Q: A single glutamate is the only charged residue in a mostly helical patch, rich in serine and leucine, on a Bacillus TonB-dependent receptor plug domain-containing protein. That patch is the target site for a nanobody.

The target sequence is: MIESLILVEGQNISTEALRSMSLGNAKQLVIGVTTSAKGVILQVNATSSSYLGSALLEISQVPGVTNVLTLKLENTQ

The starting nanobody is: QLQLVESGGGLVQAGGSMRLSCAASRNRVSYAVGWHRQAPGKQRELVAKIVGGRTDYADSVKGRFTISRDNTKNTVYLQMNSLKVEDTAVYYCAAVDNDTGIVYWGQGTQVTVSS

How do the two meet?

A: All structures and binding outcomes here come from computation, not measurement. Residues are numbered sequentially along each chain, not by an antibody scheme.

The glutamate is target E58. It forms a salt bridge with binder K49, which also hydrogen-bonds to target S54, while binder D56 places a like charge near E58. Along the same helix, binder Y31, A32 and V51 cover target S50, G53 and S54, and binder V96 and V103 meet the hydrophobic surface around target L56 and L57. The nanobody's framework joins in through H36, Q43, R44, L46 and W105, which reach the target between L57 and P63.

Q: What happens with K49Q, in the binder's CDR2?

A: It is strongly disfavored by the calculation. Lysine pairs with target E58 and hydrogen-bonds to S54, whereas the glutamine candidate cannot be placed reliably on the target. Glutamine can still form hydrogen bonds, so the missing positive charge is the likely problem. The starting design remains the current lead.

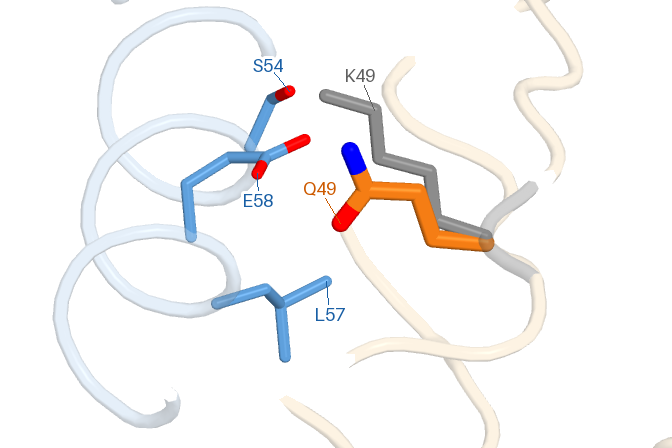
K49Q is overlaid on the earlier design's pose, with the old side chain gray, the new one orange, and target S54, L57 and E58 blue. The close-ups each come from a single predicted structure, whose polar contacts are dashed; the text goes by what most predictions agree on, which may be fewer bonds.

Q: And N98L, in CDR3?

A: That edit is predicted to improve binding greatly. Asparagine only grazes target S49, while leucine rests against both S49 and S50. Serines are polar but small, and leucine probably fits closely over them without the cost of stripping water from an amide. This candidate becomes the current lead.

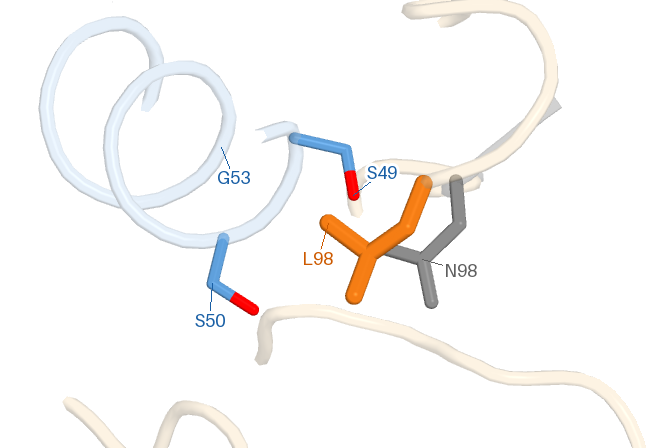
N98L is shown beside target S49, S50 and G53.

Q: What does G101M do in the same loop?

A: It is expected to help. Glycine offers only a backbone hydrogen bond to target T70. Methionine keeps that bond and lays its side chain against target S49, L52, L56, T70 and L73, apparently filling a leucine-lined space between helix and strand. The edit is carried forward with N98L.

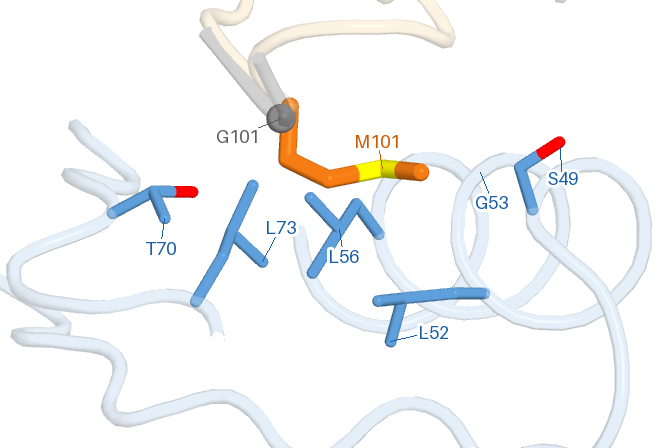
G101M is shown among target S49, L52, L56, T70 and L73.

Q: How does V96I, also in CDR3, fare?

A: The calculation disfavors it. Isoleucine touches target G53, L56 and L57, just as valine does. Elsewhere, binder K49 gains contact with target L57, but binder V103 loses target L56. The extra carbon may crowd a spot that is already snug, so valine stays.

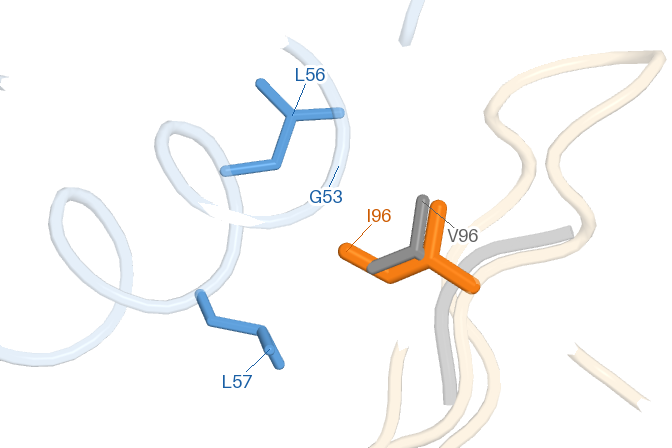
V96I faces target G53, L56 and L57.

Q: What about V103M, near the end of CDR3?

A: Binding is predicted to improve. In the current lead, valine contacts target L56 and V68. Methionine contacts L56 and L57 instead, and binder R44 gains a hydrogen bond to the backbone of target V65. A longer nonpolar side chain may settle more comfortably on this hydrophobic surface. V103M joins the current lead.

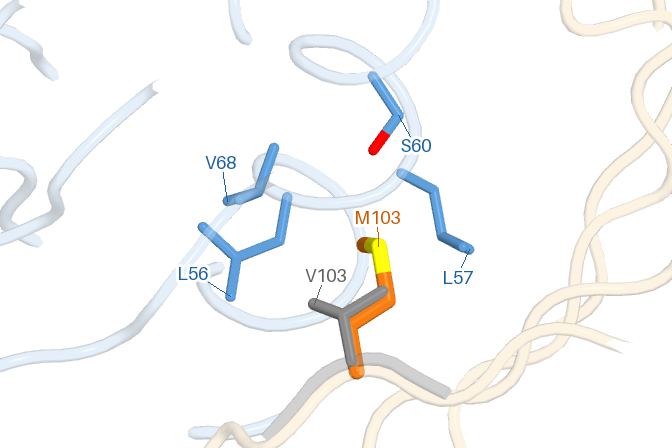
V103M appears with target L56, L57, S60 and V68.

Q: Back at binder position 98, what comes of L98F?

A: It is expected to hurt. Phenylalanine lies against target S49 and S50 as leucine does, and even adds a backbone hydrogen bond to S49, so the contacts do not explain the result. Perhaps the rigid ring suits this surface less well. Leucine is kept.

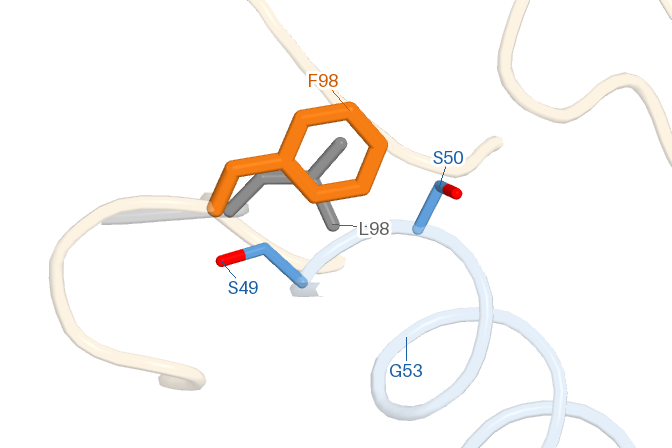
L98F is drawn with target S49, S50 and G53.

Q: How does the candidate with M101V compare?

A: The prediction is about the same. Valine keeps the backbone bond to target T70 and the packing against L52 and L73, but gives up methionine's packing against S49, L56 and T70. Meanwhile, binder H36 settles against target L57, and binder L98 gains a backbone hydrogen bond to target S49. These shifts may offset one another. Methionine stays.

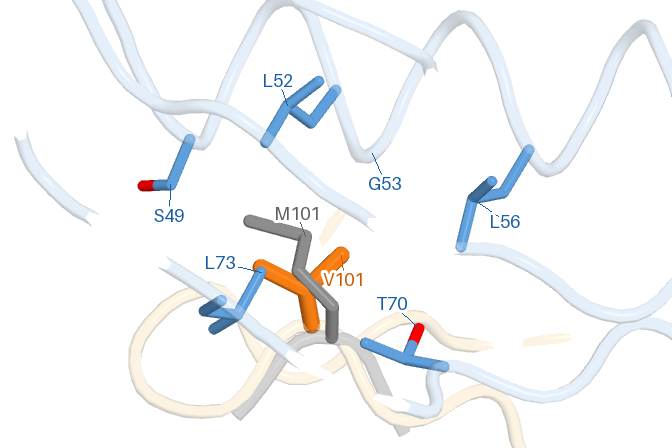
M101V is shown near target S49, L52, L56, T70 and L73.

Q: And V51T, in CDR2?

A: It is neither favored nor disfavored by the calculation. Valine touches target S50 and S54, and the similarly shaped threonine touches only S54. A hydroxyl seems tolerable beside these serines, but the edit is not carried forward.

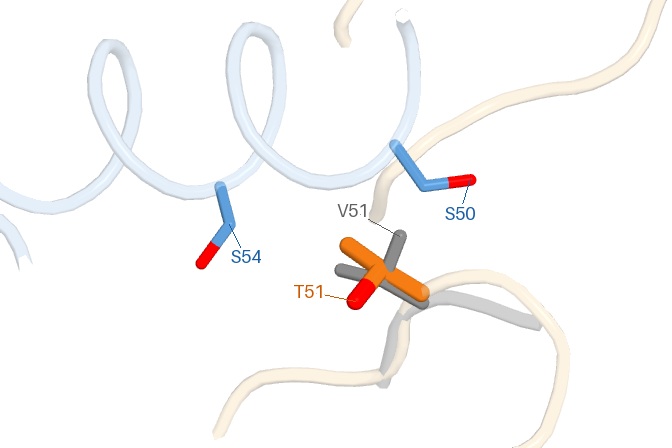
V51T appears beside target S50 and S54.

Q: What is the outcome for L98R?

A: Arginine is predicted to impair binding. Where leucine covers target S49 and S50, arginine merely brushes S49, and binder M101 also loses contact with target L56. Taken with asparagine and phenylalanine, this suggests a preference for a medium-sized aliphatic side chain. The current lead keeps L98.

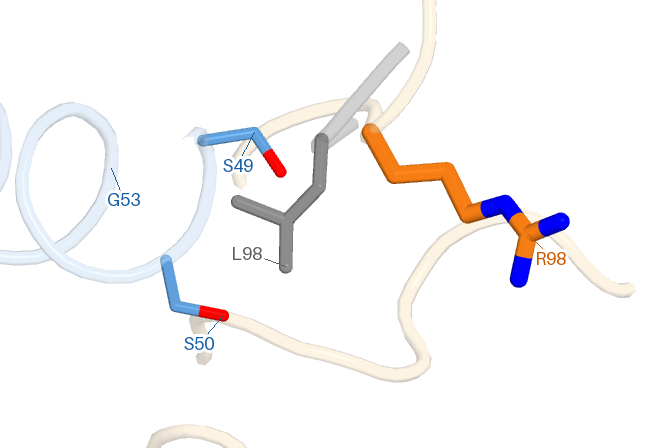
L98R is shown with target S49, S50 and G53.

Q: What does K49E do in CDR2?

A: It is expected to hurt severely. The salt bridge to target E58 and hydrogen bond to S54 give way to a model with no dependable binding arrangement. Glutamate would put another negative charge near target E58 and binder D56. Since neutral glutamine also fares badly, losing the positive charge may be damaging enough without any added repulsion. Lysine stays.

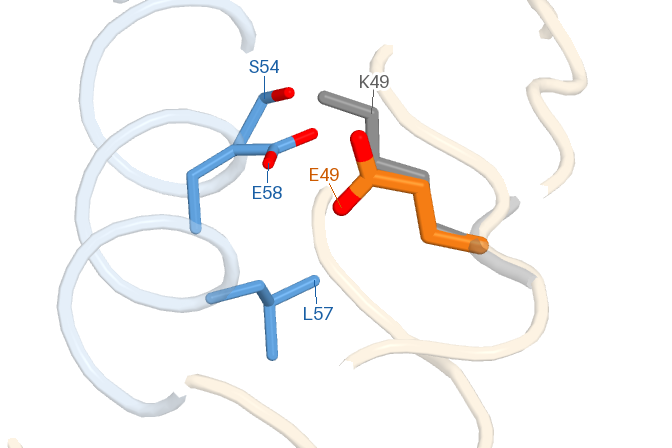
K49E is overlaid on the earlier design's pose beside target S54, L57 and E58.

Q: What about S30N, in CDR1?

A: Predicted binding hardly moves. Neither serine nor asparagine makes a lasting contact with the target, which probably explains the indifference. The current lead is unchanged.

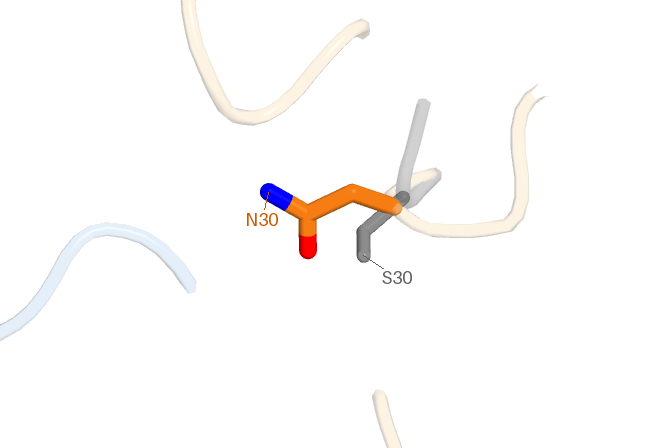
S30N is shown with no target residue close enough to draw.

Q: And A32V, further along that loop?

A: The calculation rates it about level with the current lead. Alanine sits against target G53. Valine reaches S50 as well, and binder H36 gains packing against target L57. There appears to be room for a slightly larger side chain, but the added contacts bring no clear benefit, and alanine is retained.

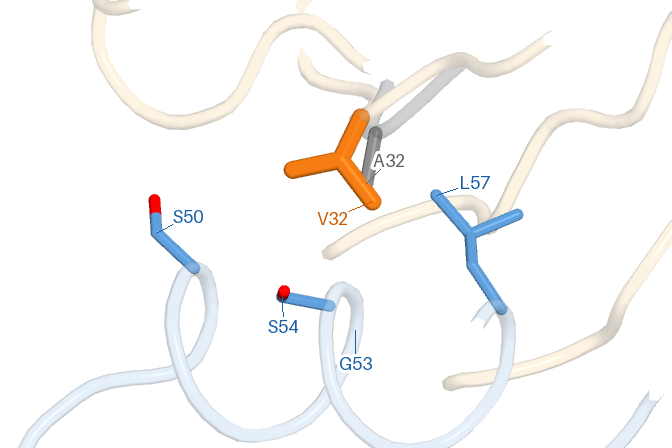
A32V is drawn with target S50, G53, S54 and L57.

Q: How does the neighboring edit, V33I, turn out?

A: It is expected to make little difference. Both side chains only skim target L57. Binder R44 loses its hydrogen bond to the backbone of target V65, which suggests that this bond matters little. Valine remains.

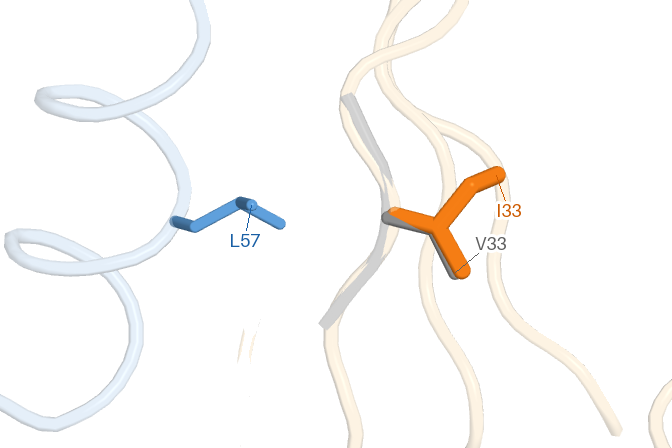
V33I appears near target L57.

Q: Returning to CDR3, what happens with V96M?

A: This candidate is heavily disfavored by the calculation. Valine nestles against target G53, L56 and L57, while methionine retains only L56. Because G53 has no side chain, it plausibly leaves a shallow hollow on the helix that fits valine, with isoleucine a little too large and methionine much too long. V96 stays.

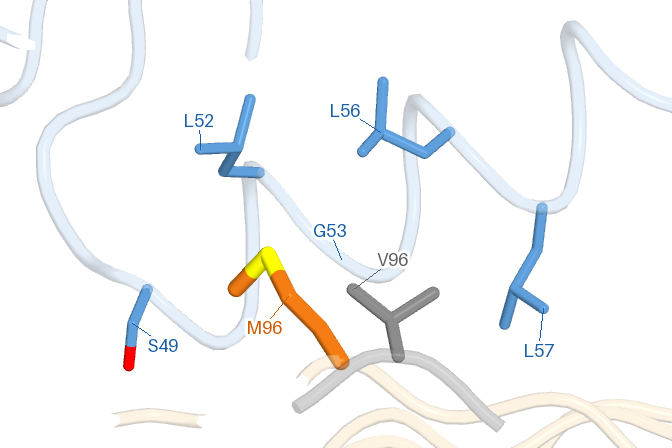
V96M is shown with target S49, L52, G53, L56 and L57.

Q: What about M101I?

A: No real change in binding is predicted. Isoleucine keeps the contacts with target S49, L52, T70 and L73, including the backbone bond, and loses L56. As with valine here, binder H36 gains packing against target L57 and binder L98 a backbone bond to target S49. Methionine, valine and isoleucine all reach target L52 and L73, which may be what glycine lacks. The current lead keeps methionine.

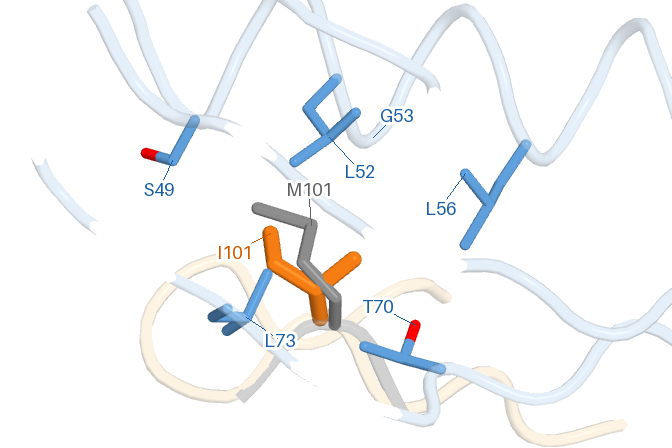
M101I sits among target S49, L52, L56, T70 and L73.

Q: How does D99I, in the same loop, fare?

A: It comes out roughly even in the calculation. Aspartate and isoleucine each make only glancing contact with target L73, so the hydrophobic replacement seems to find little to bury itself against. It is not adopted.

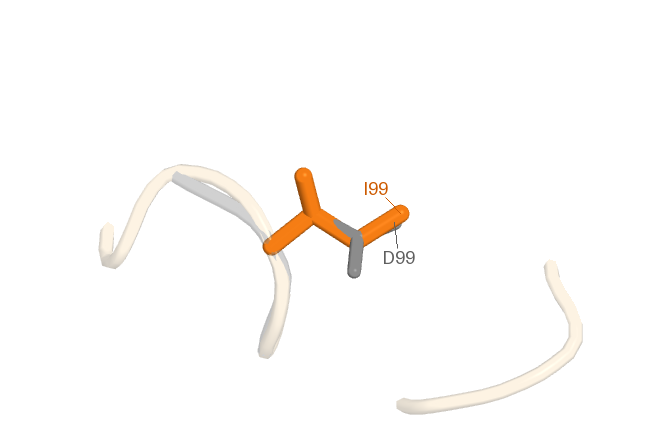
D99I is shown without target residues, none being near enough to draw.

Q: What does G34E do in CDR1?

A: It is predicted to impair binding sharply. Glycine lies just within reach of target L57, and with glutamate the model finds no trustworthy placement for the nanobody. A large charged group probably has no room beside that leucine, though this edit cannot separate size from charge, or from an effect on the nanobody's own fold. Glycine is kept.

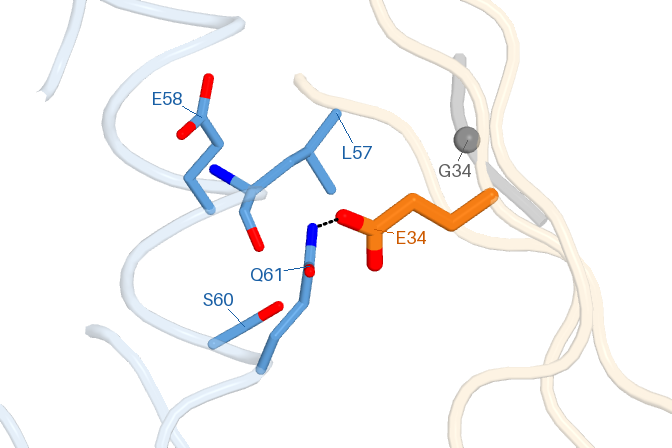
G34E is overlaid on the earlier design's pose near target L57, E58, S60 and Q61.

Q: And D99E, in CDR3?

A: It is expected neither to help nor to hurt. Glutamate keeps the charge and adds length, yet it hardly meets target L73, much like aspartate and isoleucine. The position looks peripheral, and aspartate stays.

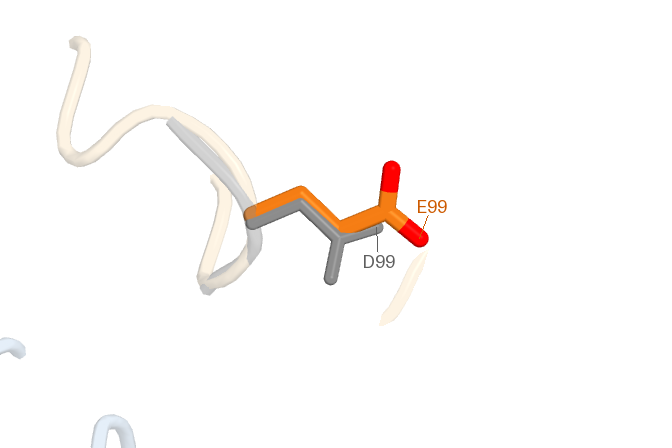
D99E appears with no target residue in drawing range.

Q: What is the prediction for M103L?

A: It is about on a par with the current lead. Leucine trades methionine's contacts with target L56 and L57 for one with V68. Reaching L57 therefore cannot by itself explain methionine's advantage over valine. A nonpolar side chain longer than valine may be what counts, although the contacts leave this open. Methionine is retained.

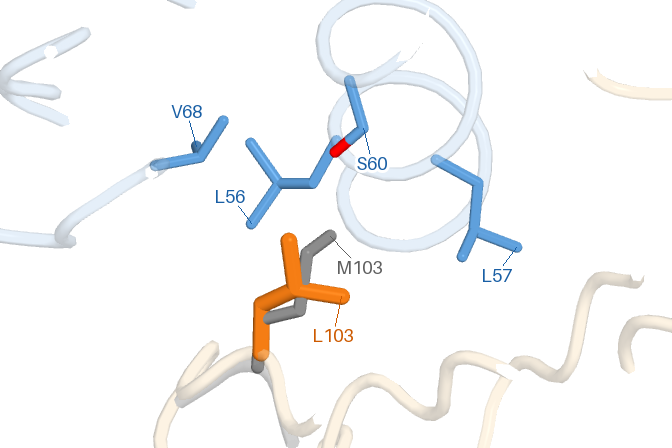
M103L is drawn beside target L56, L57, S60 and V68.

Q: Which candidate stands best overall?

A: The one carrying N98L, G101M and V103M. The calculation favors it far above the starting design, and its interface is modelled with confidence.

Its sequence is: QLQLVESGGGLVQAGGSMRLSCAASRNRVSYAVGWHRQAPGKQRELVAKIVGGRTDYADSVKGRFTISRDNTKNTVYLQMNSLKVEDTAVYYCAAVDLDTMIMYWGQGTQVTVSS

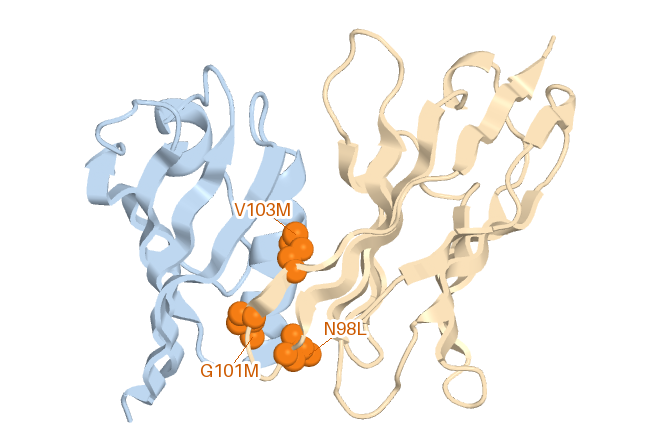
The whole final complex shows the target in pale blue and the binder in pale orange, with the side chains changed by N98L, G101M and V103M as orange spheres.

Q: So what does this target want from a binder?

A: The predictions favor a positive partner for target E58, together with well-fitted aliphatic side chains along the helix. On the binder, that means lysine at 49 and a compact valine at 96, over target G53, L56 and L57. Leucine is the preferred residue tried at binder position 98, against target S49 and S50. At binder position 101, methionine, isoleucine or valine can cover target L52 and L73 while the backbone bonds to T70, and at binder position 103 methionine or leucine serves. Framework residues H36, Q43, R44, L46 and W105 complete the modelled interface, though no edit tests them.

The predictions argue against neutralizing or reversing the binder's charge at 49, enlarging 96, putting glutamate in place of glycine at 34, or using asparagine, arginine or phenylalanine at 98. Binder positions 30, 32, 33, 51 and 99 accept the edits tried with little computed effect. Extra contacts alone do not ensure a predicted gain, because the side chain's size and chemistry also have to suit the spot.